The target is a nonstructural protein from Microviridae.

Target sequence: MIYNFYSVRDQLVGFMTPVLEVNDSVAVRNFTHAVKNKDSLMYSHSKYYDLYRIGVFDSDTGKIDSVLPDLICSGSSVLIDKE

Starting antibody Fv, numbered sequentially along each chain: VH: QVQLPESGPRLVKPSETLSLTCSVSGESIIAGDNTWTWIRQHPGKGLEWIGNILGEYAISYSPSLKTRLTISIDTSKNQFYLRLNSATAADTAVYYCARFGSFKNSRGYQFYRMDVWGQGTTVTVSS VL: DIVMTQSPLSLPVTPGEPASISCRSSQSFVYSDDYSRLDWYLQKPGQSPQLLIYLVSKRFSGVPDRFSGSGSGTYFTLKISRVEAEDVGVYYCMQSQQPPYTFGQGTKVEIK

All structures here are computer models, and each effect on binding is predicted from them rather than measured.

What happens when heavy-chain R107G is combined with light-chain S32N/D33N? Predicted affinity is essentially unchanged, so the starting design remains the parent. Heavy-chain position 107 only grazes target V56, whether arginine or glycine. In CDR-L1, packing against target L68 fades to a light touch at position 32, while position 33 stays marginal.

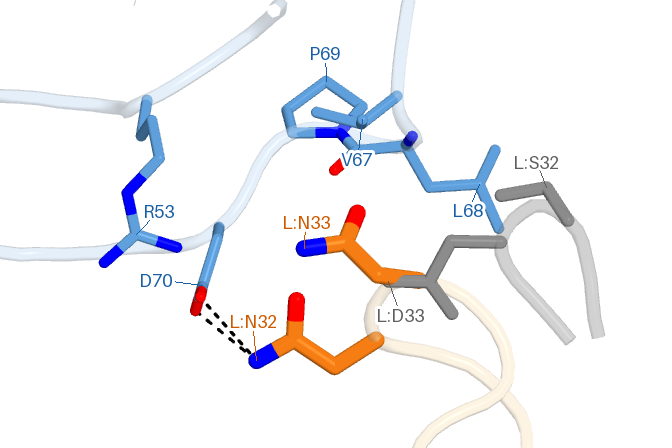
Light-chain S32N/D33N near target V67, L68 and D70, with old side chains gray, new ones orange and target residues blue. Here and below, any dashes link polar atoms that lie close in one sampled model; the text counts only contacts that most of the models share.

How does heavy-chain D33M fare? It is predicted to bind more weakly and is dropped. This CDR-H1 aspartate rests against target N23 and S25, whereas methionine yields no reliable model of the complex. A longer, nonpolar side chain probably suits that polar patch poorly.

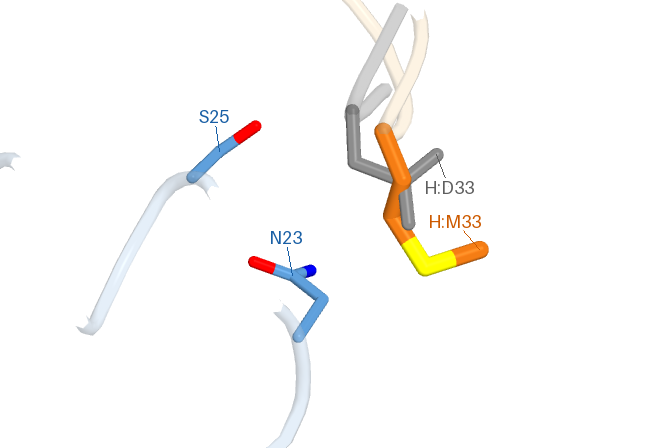
Heavy-chain D33M beside target N23 and S25.

What does heavy-chain K104R do? It is expected to enhance affinity, and this design becomes the parent. The CDR-H3 lysine hydrogen-bonds to the backbone of target I2 and V22. Arginine keeps the V22 bond, packs against I2 and adds a hydrogen bond to target N4. Since the charge is unchanged, the gain likely comes from its broad guanidinium group, which can serve several partners.

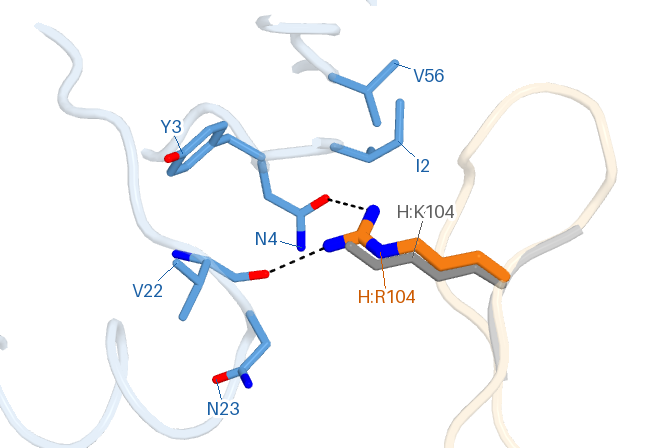
Heavy-chain K104R among target I2, N4 and V22.

What about heavy-chain T35Y with light-chain D33E/Y35D? The design is predicted to bind more tightly and is carried forward. The new CDR-H1 tyrosine just reaches target I72. Light-chain position 33 trades packing on target V67 for a brush with S66, and light-chain position 35 stays out of contact. Heavy-chain D33 gains hydrogen bonds to the backbone of target D24 and S25, though it nears the negative charge of D24. Heavy-chain Y57 and Q110 lose bonds to the target backbone. No single mutation can take the credit.

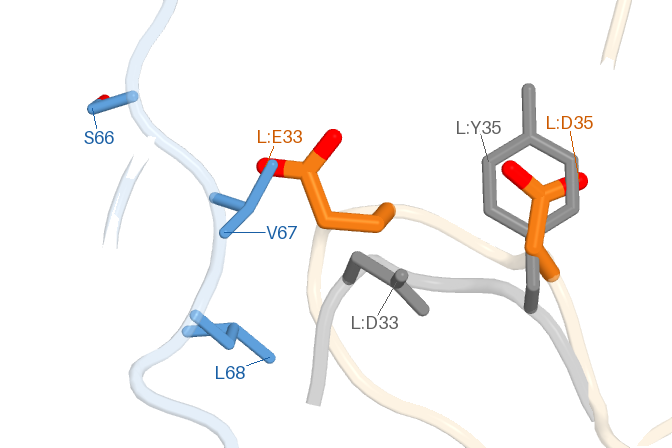
Light-chain D33E/Y35D with target S66, V67 and L68.

How does heavy-chain N34G/Y35H/R104K compare with the parent? It is expected to reduce affinity and is set aside. Positions 34 and 35 lose faint contacts with target S25 and I72, and lysine 104 holds the target's V22 backbone but not I2 or N4. The backbone bonds of heavy-chain D33 disappear, while others form elsewhere. Losing the arginine is a plausible cause, although three mutations act together.

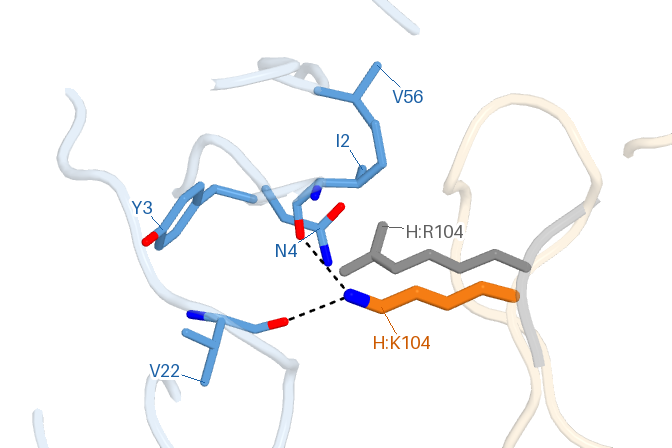
Heavy-chain R104K near target I2, N4 and V22.

What is the effect of light-chain Y31M? It is predicted to be tolerated, without displacing the parent. The CDR-L1 tyrosine lies against target L68, and methionine makes no stable contact, suggesting that this packing contributes little.

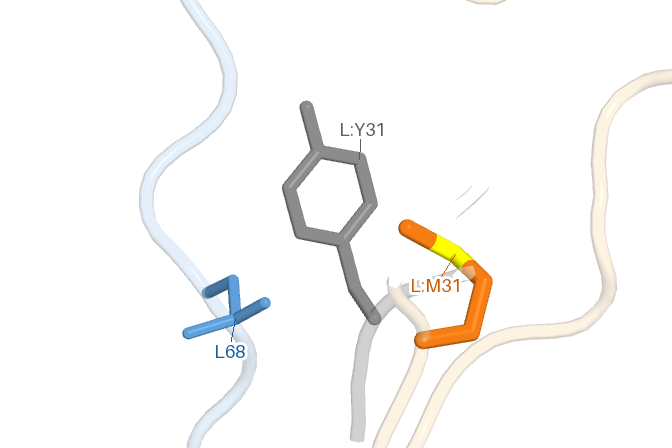
Light-chain Y31M with target L68.

Where does heavy-chain Y109R leave the design? Expected affinity stays about level, and the parent stands. The CDR-H3 tyrosine covers target V56 and V67. Arginine keeps only V67, perhaps through its aliphatic stem, while heavy-chain L54 gains packing on target D24.

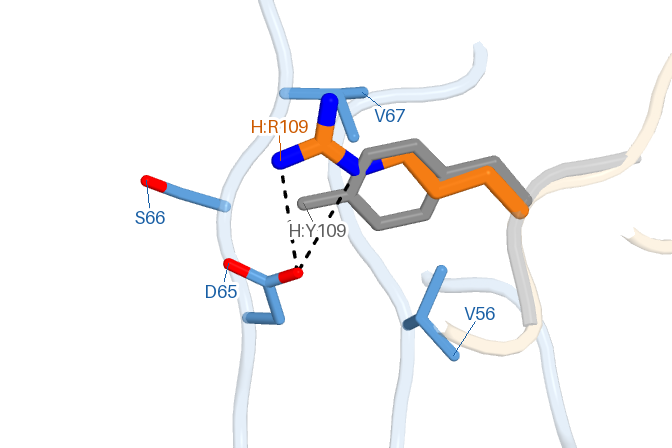
Heavy-chain Y109R beside target V56 and V67.

What follows from heavy-chain R104M? It is predicted to be severely damaging and is discarded. No dependable pose emerges to compare with arginine's hold on target I2, N4 and V22. Methionine is long but its side chain cannot donate hydrogen bonds, so length alone appears insufficient here.

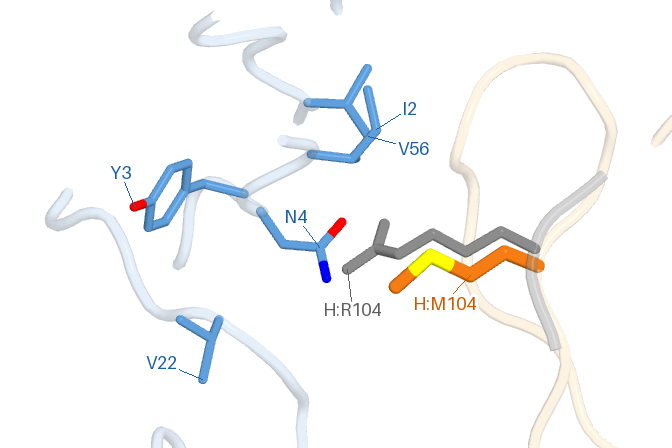
Heavy-chain R104M among target I2, N4 and V22.

How does the reversion heavy-chain Y35T turn out? It is predicted to be neutral, and the parent keeps its tyrosine. The glancing contact with target I72 goes, along with heavy-chain D33's bond to the target D24 backbone and its closeness to that residue's charge. The tyrosine alone therefore seems not to explain the earlier three-mutation gain.

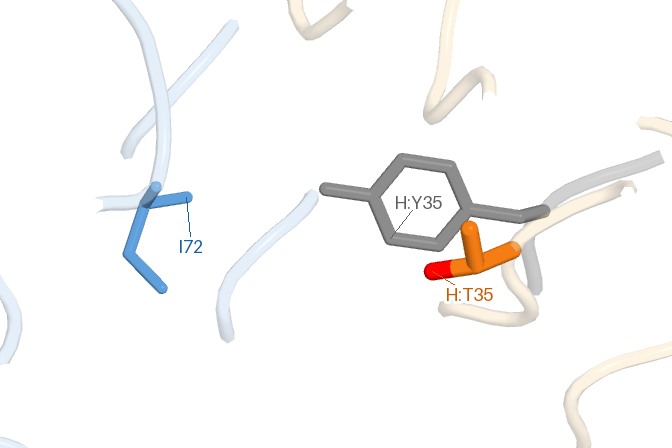
Heavy-chain Y35T with target I72.

And light-chain Y31H? The design is predicted to bind about as tightly as the parent, which is retained. Histidine, like methionine, gives up the packing on target L68, again suggesting a dispensable contact.

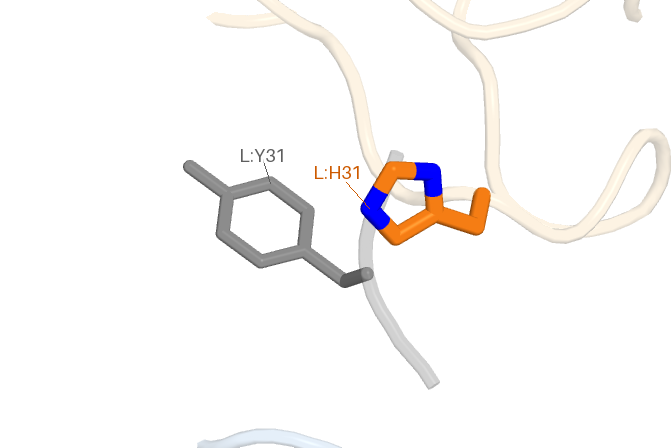
Light-chain Y31H, with the old binder laid onto the new pose and no target residue close enough to draw.

What comes of heavy-chain Y109E? It is predicted to be tolerated and leaves the parent in place. Glutamate still packs on target V67 but loses V56. With either charge accepted, neither the ring nor a particular charge appears essential here.

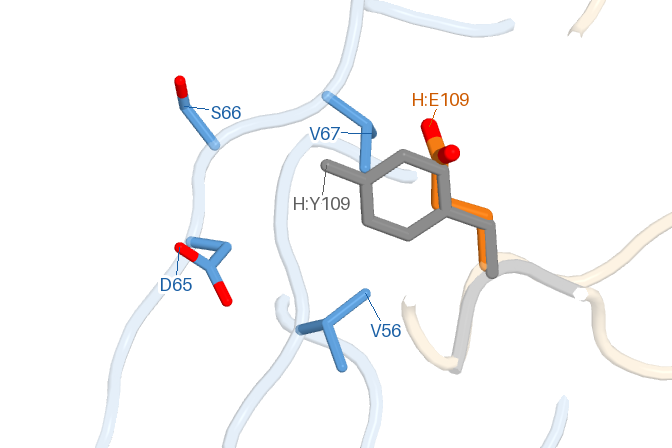
Heavy-chain Y109E beside target V56 and V67.

How does heavy-chain D33N/L54K/Y57W perform? It is predicted to bind far more weakly and is not kept. In the parent, D33 hydrogen-bonds to target D24 and S25, while in CDR-H2, L54 packs on target S25 and V28, and Y57 on target R29. The variant cannot be placed with confidence. Removing an acid, adding a charge and enlarging a ring could each disturb the fit along this target helix.

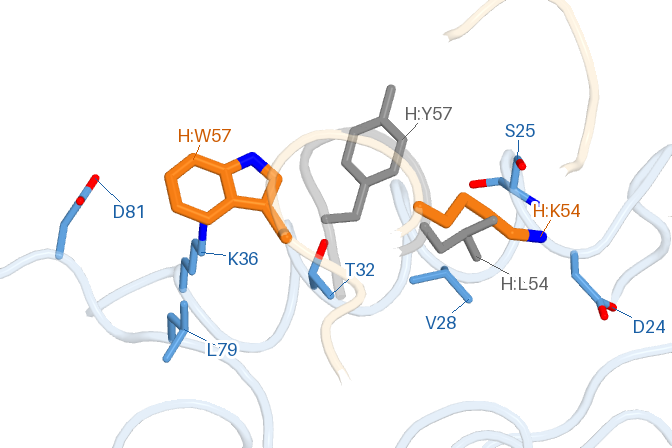
Heavy-chain L54K/Y57W, laid onto the parent's pose, near target S25, V28 and T32.

What does heavy-chain D33E/R104T/R107L bring? It is expected to reduce affinity sharply, so the parent stays. Again there is no trustworthy pose. Threonine is probably too short to bridge target I2, N4 and V22, and glutamate may overshoot at target N23 and S25. Heavy-chain R107 only skims target V56, but the individual effects cannot be separated.

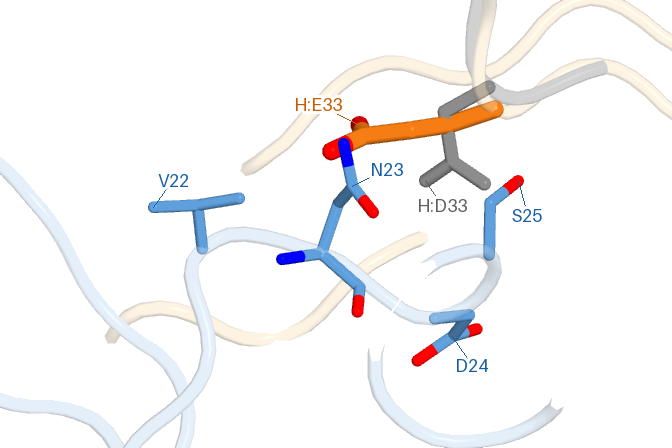
Heavy-chain D33E, laid onto the parent's pose, beside target N23, D24 and S25.

What happens with heavy-chain S60Y? It is predicted to be advantageous and gives the new parent. The CDR-H2 serine makes no lasting contact, whereas tyrosine hydrogen-bonds to the backbone of target I72, probably thanks to its longer reach. Heavy-chain Q110 exchanges its bond to target N4 for packing on target R53, and heavy-chain D33 loses its bond to the target D24 backbone.

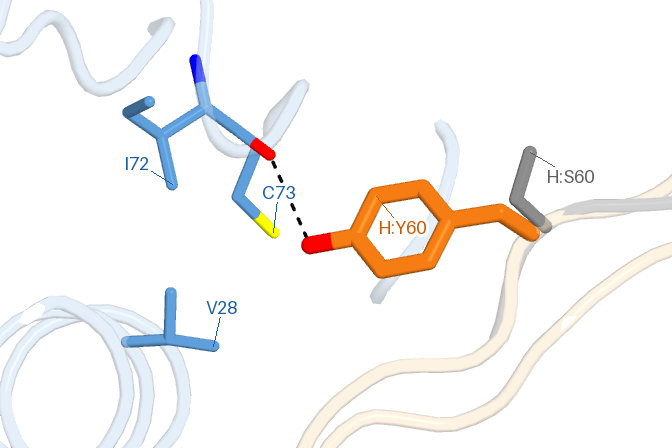
Heavy-chain S60Y with target V28, I72 and C73.

How does heavy-chain Y112E affect binding? The design is predicted to bind more weakly and is left behind. The CDR-H3 tyrosine hydrogen-bonds to target D24. Glutamate forms a salt bridge with target R53 but sits near the target's acidic D24 and D70, and heavy-chain R104 loses its bond to target V22. Repulsion and lost bonds seem to outweigh both the salt bridge and new contacts from heavy-chain Y60 and Q110.

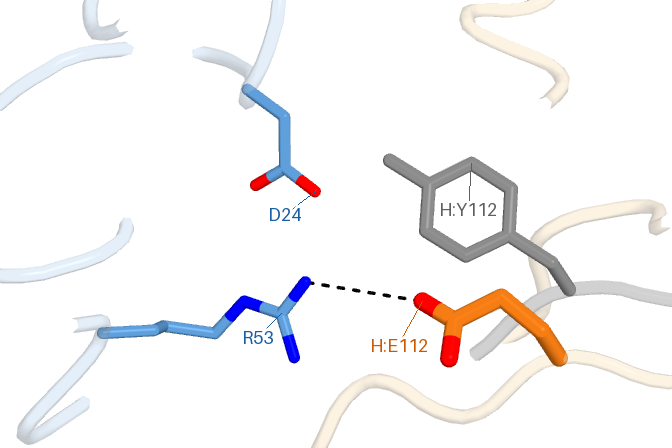
Heavy-chain Y112E with target D24 and R53.

What is the result of heavy-chain I59T? It is expected to enhance affinity and is adopted. Neither the parent's isoleucine nor the threonine touches the target consistently from this CDR-H2 position, so the contacts do not explain the gain.

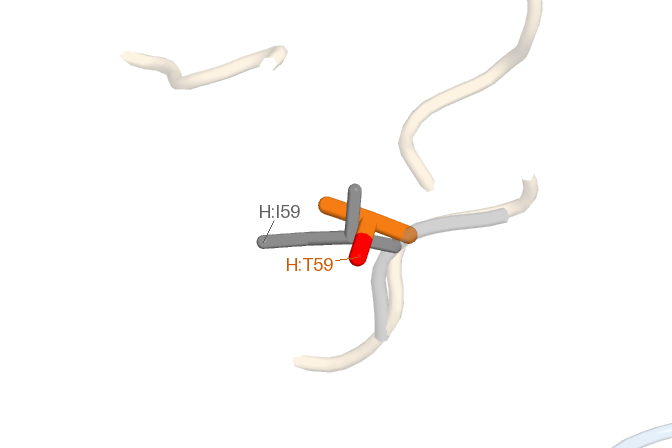
Heavy-chain I59T, with no target residue close enough to draw.

The best design carries heavy-chain T35Y/I59T/S60Y/K104R and light-chain D33E/Y35D. It is predicted to bind far more tightly than the starting antibody, through a confidently modelled interface.

Final sequence: VH: QVQLPESGPRLVKPSETLSLTCSVSGESIIAGDNYWTWIRQHPGKGLEWIGNILGEYATYYSPSLKTRLTISIDTSKNQFYLRLNSATAADTAVYYCARFGSFRNSRGYQFYRMDVWGQGTTVTVSS VL: DIVMTQSPLSLPVTPGEPASISCRSSQSFVYSEDDSRLDWYLQKPGQSPQLLIYLVSKRFSGVPDRFSGSGSGTYFTLKISRVEAEDVGVYYCMQSQQPPYTFGQGTKVEIK

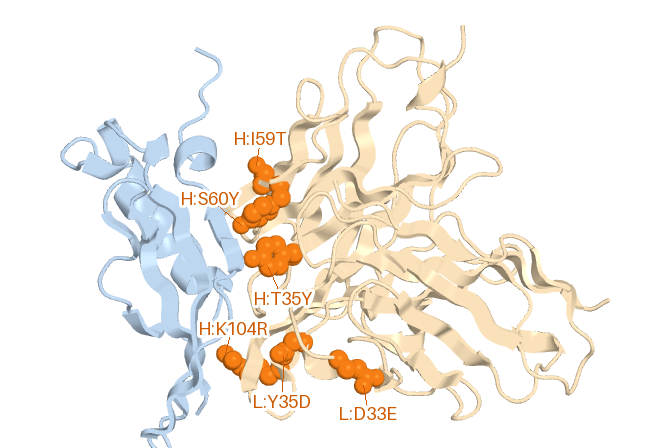
The final complex, with the target pale blue, the binder pale orange and side chains that differ from the start as orange spheres.

The predictions favor well-placed hydrogen bonding from the heavy chain. Position 104 does best with arginine, spanning target I2, N4 and V22. Tyrosine suits position 60, reaching the target I72 backbone, and position 112, bonding to target D24. The short, polar heavy-chain D33 fits target N23 and S25, and threonine is preferred to isoleucine at heavy-chain position 59 for unclear reasons.

In the final model, heavy-chain L54 and Y57 pack along the target helix around V28, heavy-chain Y35 bonds to target D24, and light-chain R37 pairs with target D70, though of these only Y35 is tested alone, in an earlier parent and with little effect. Heavy-chain 109 and light-chain 31 accept quite different side chains. The predictions argue against methionine at heavy-chain 33 or 104, giving up the arginine at 104, and placing an acid at heavy-chain 112, close to target D24 and D70.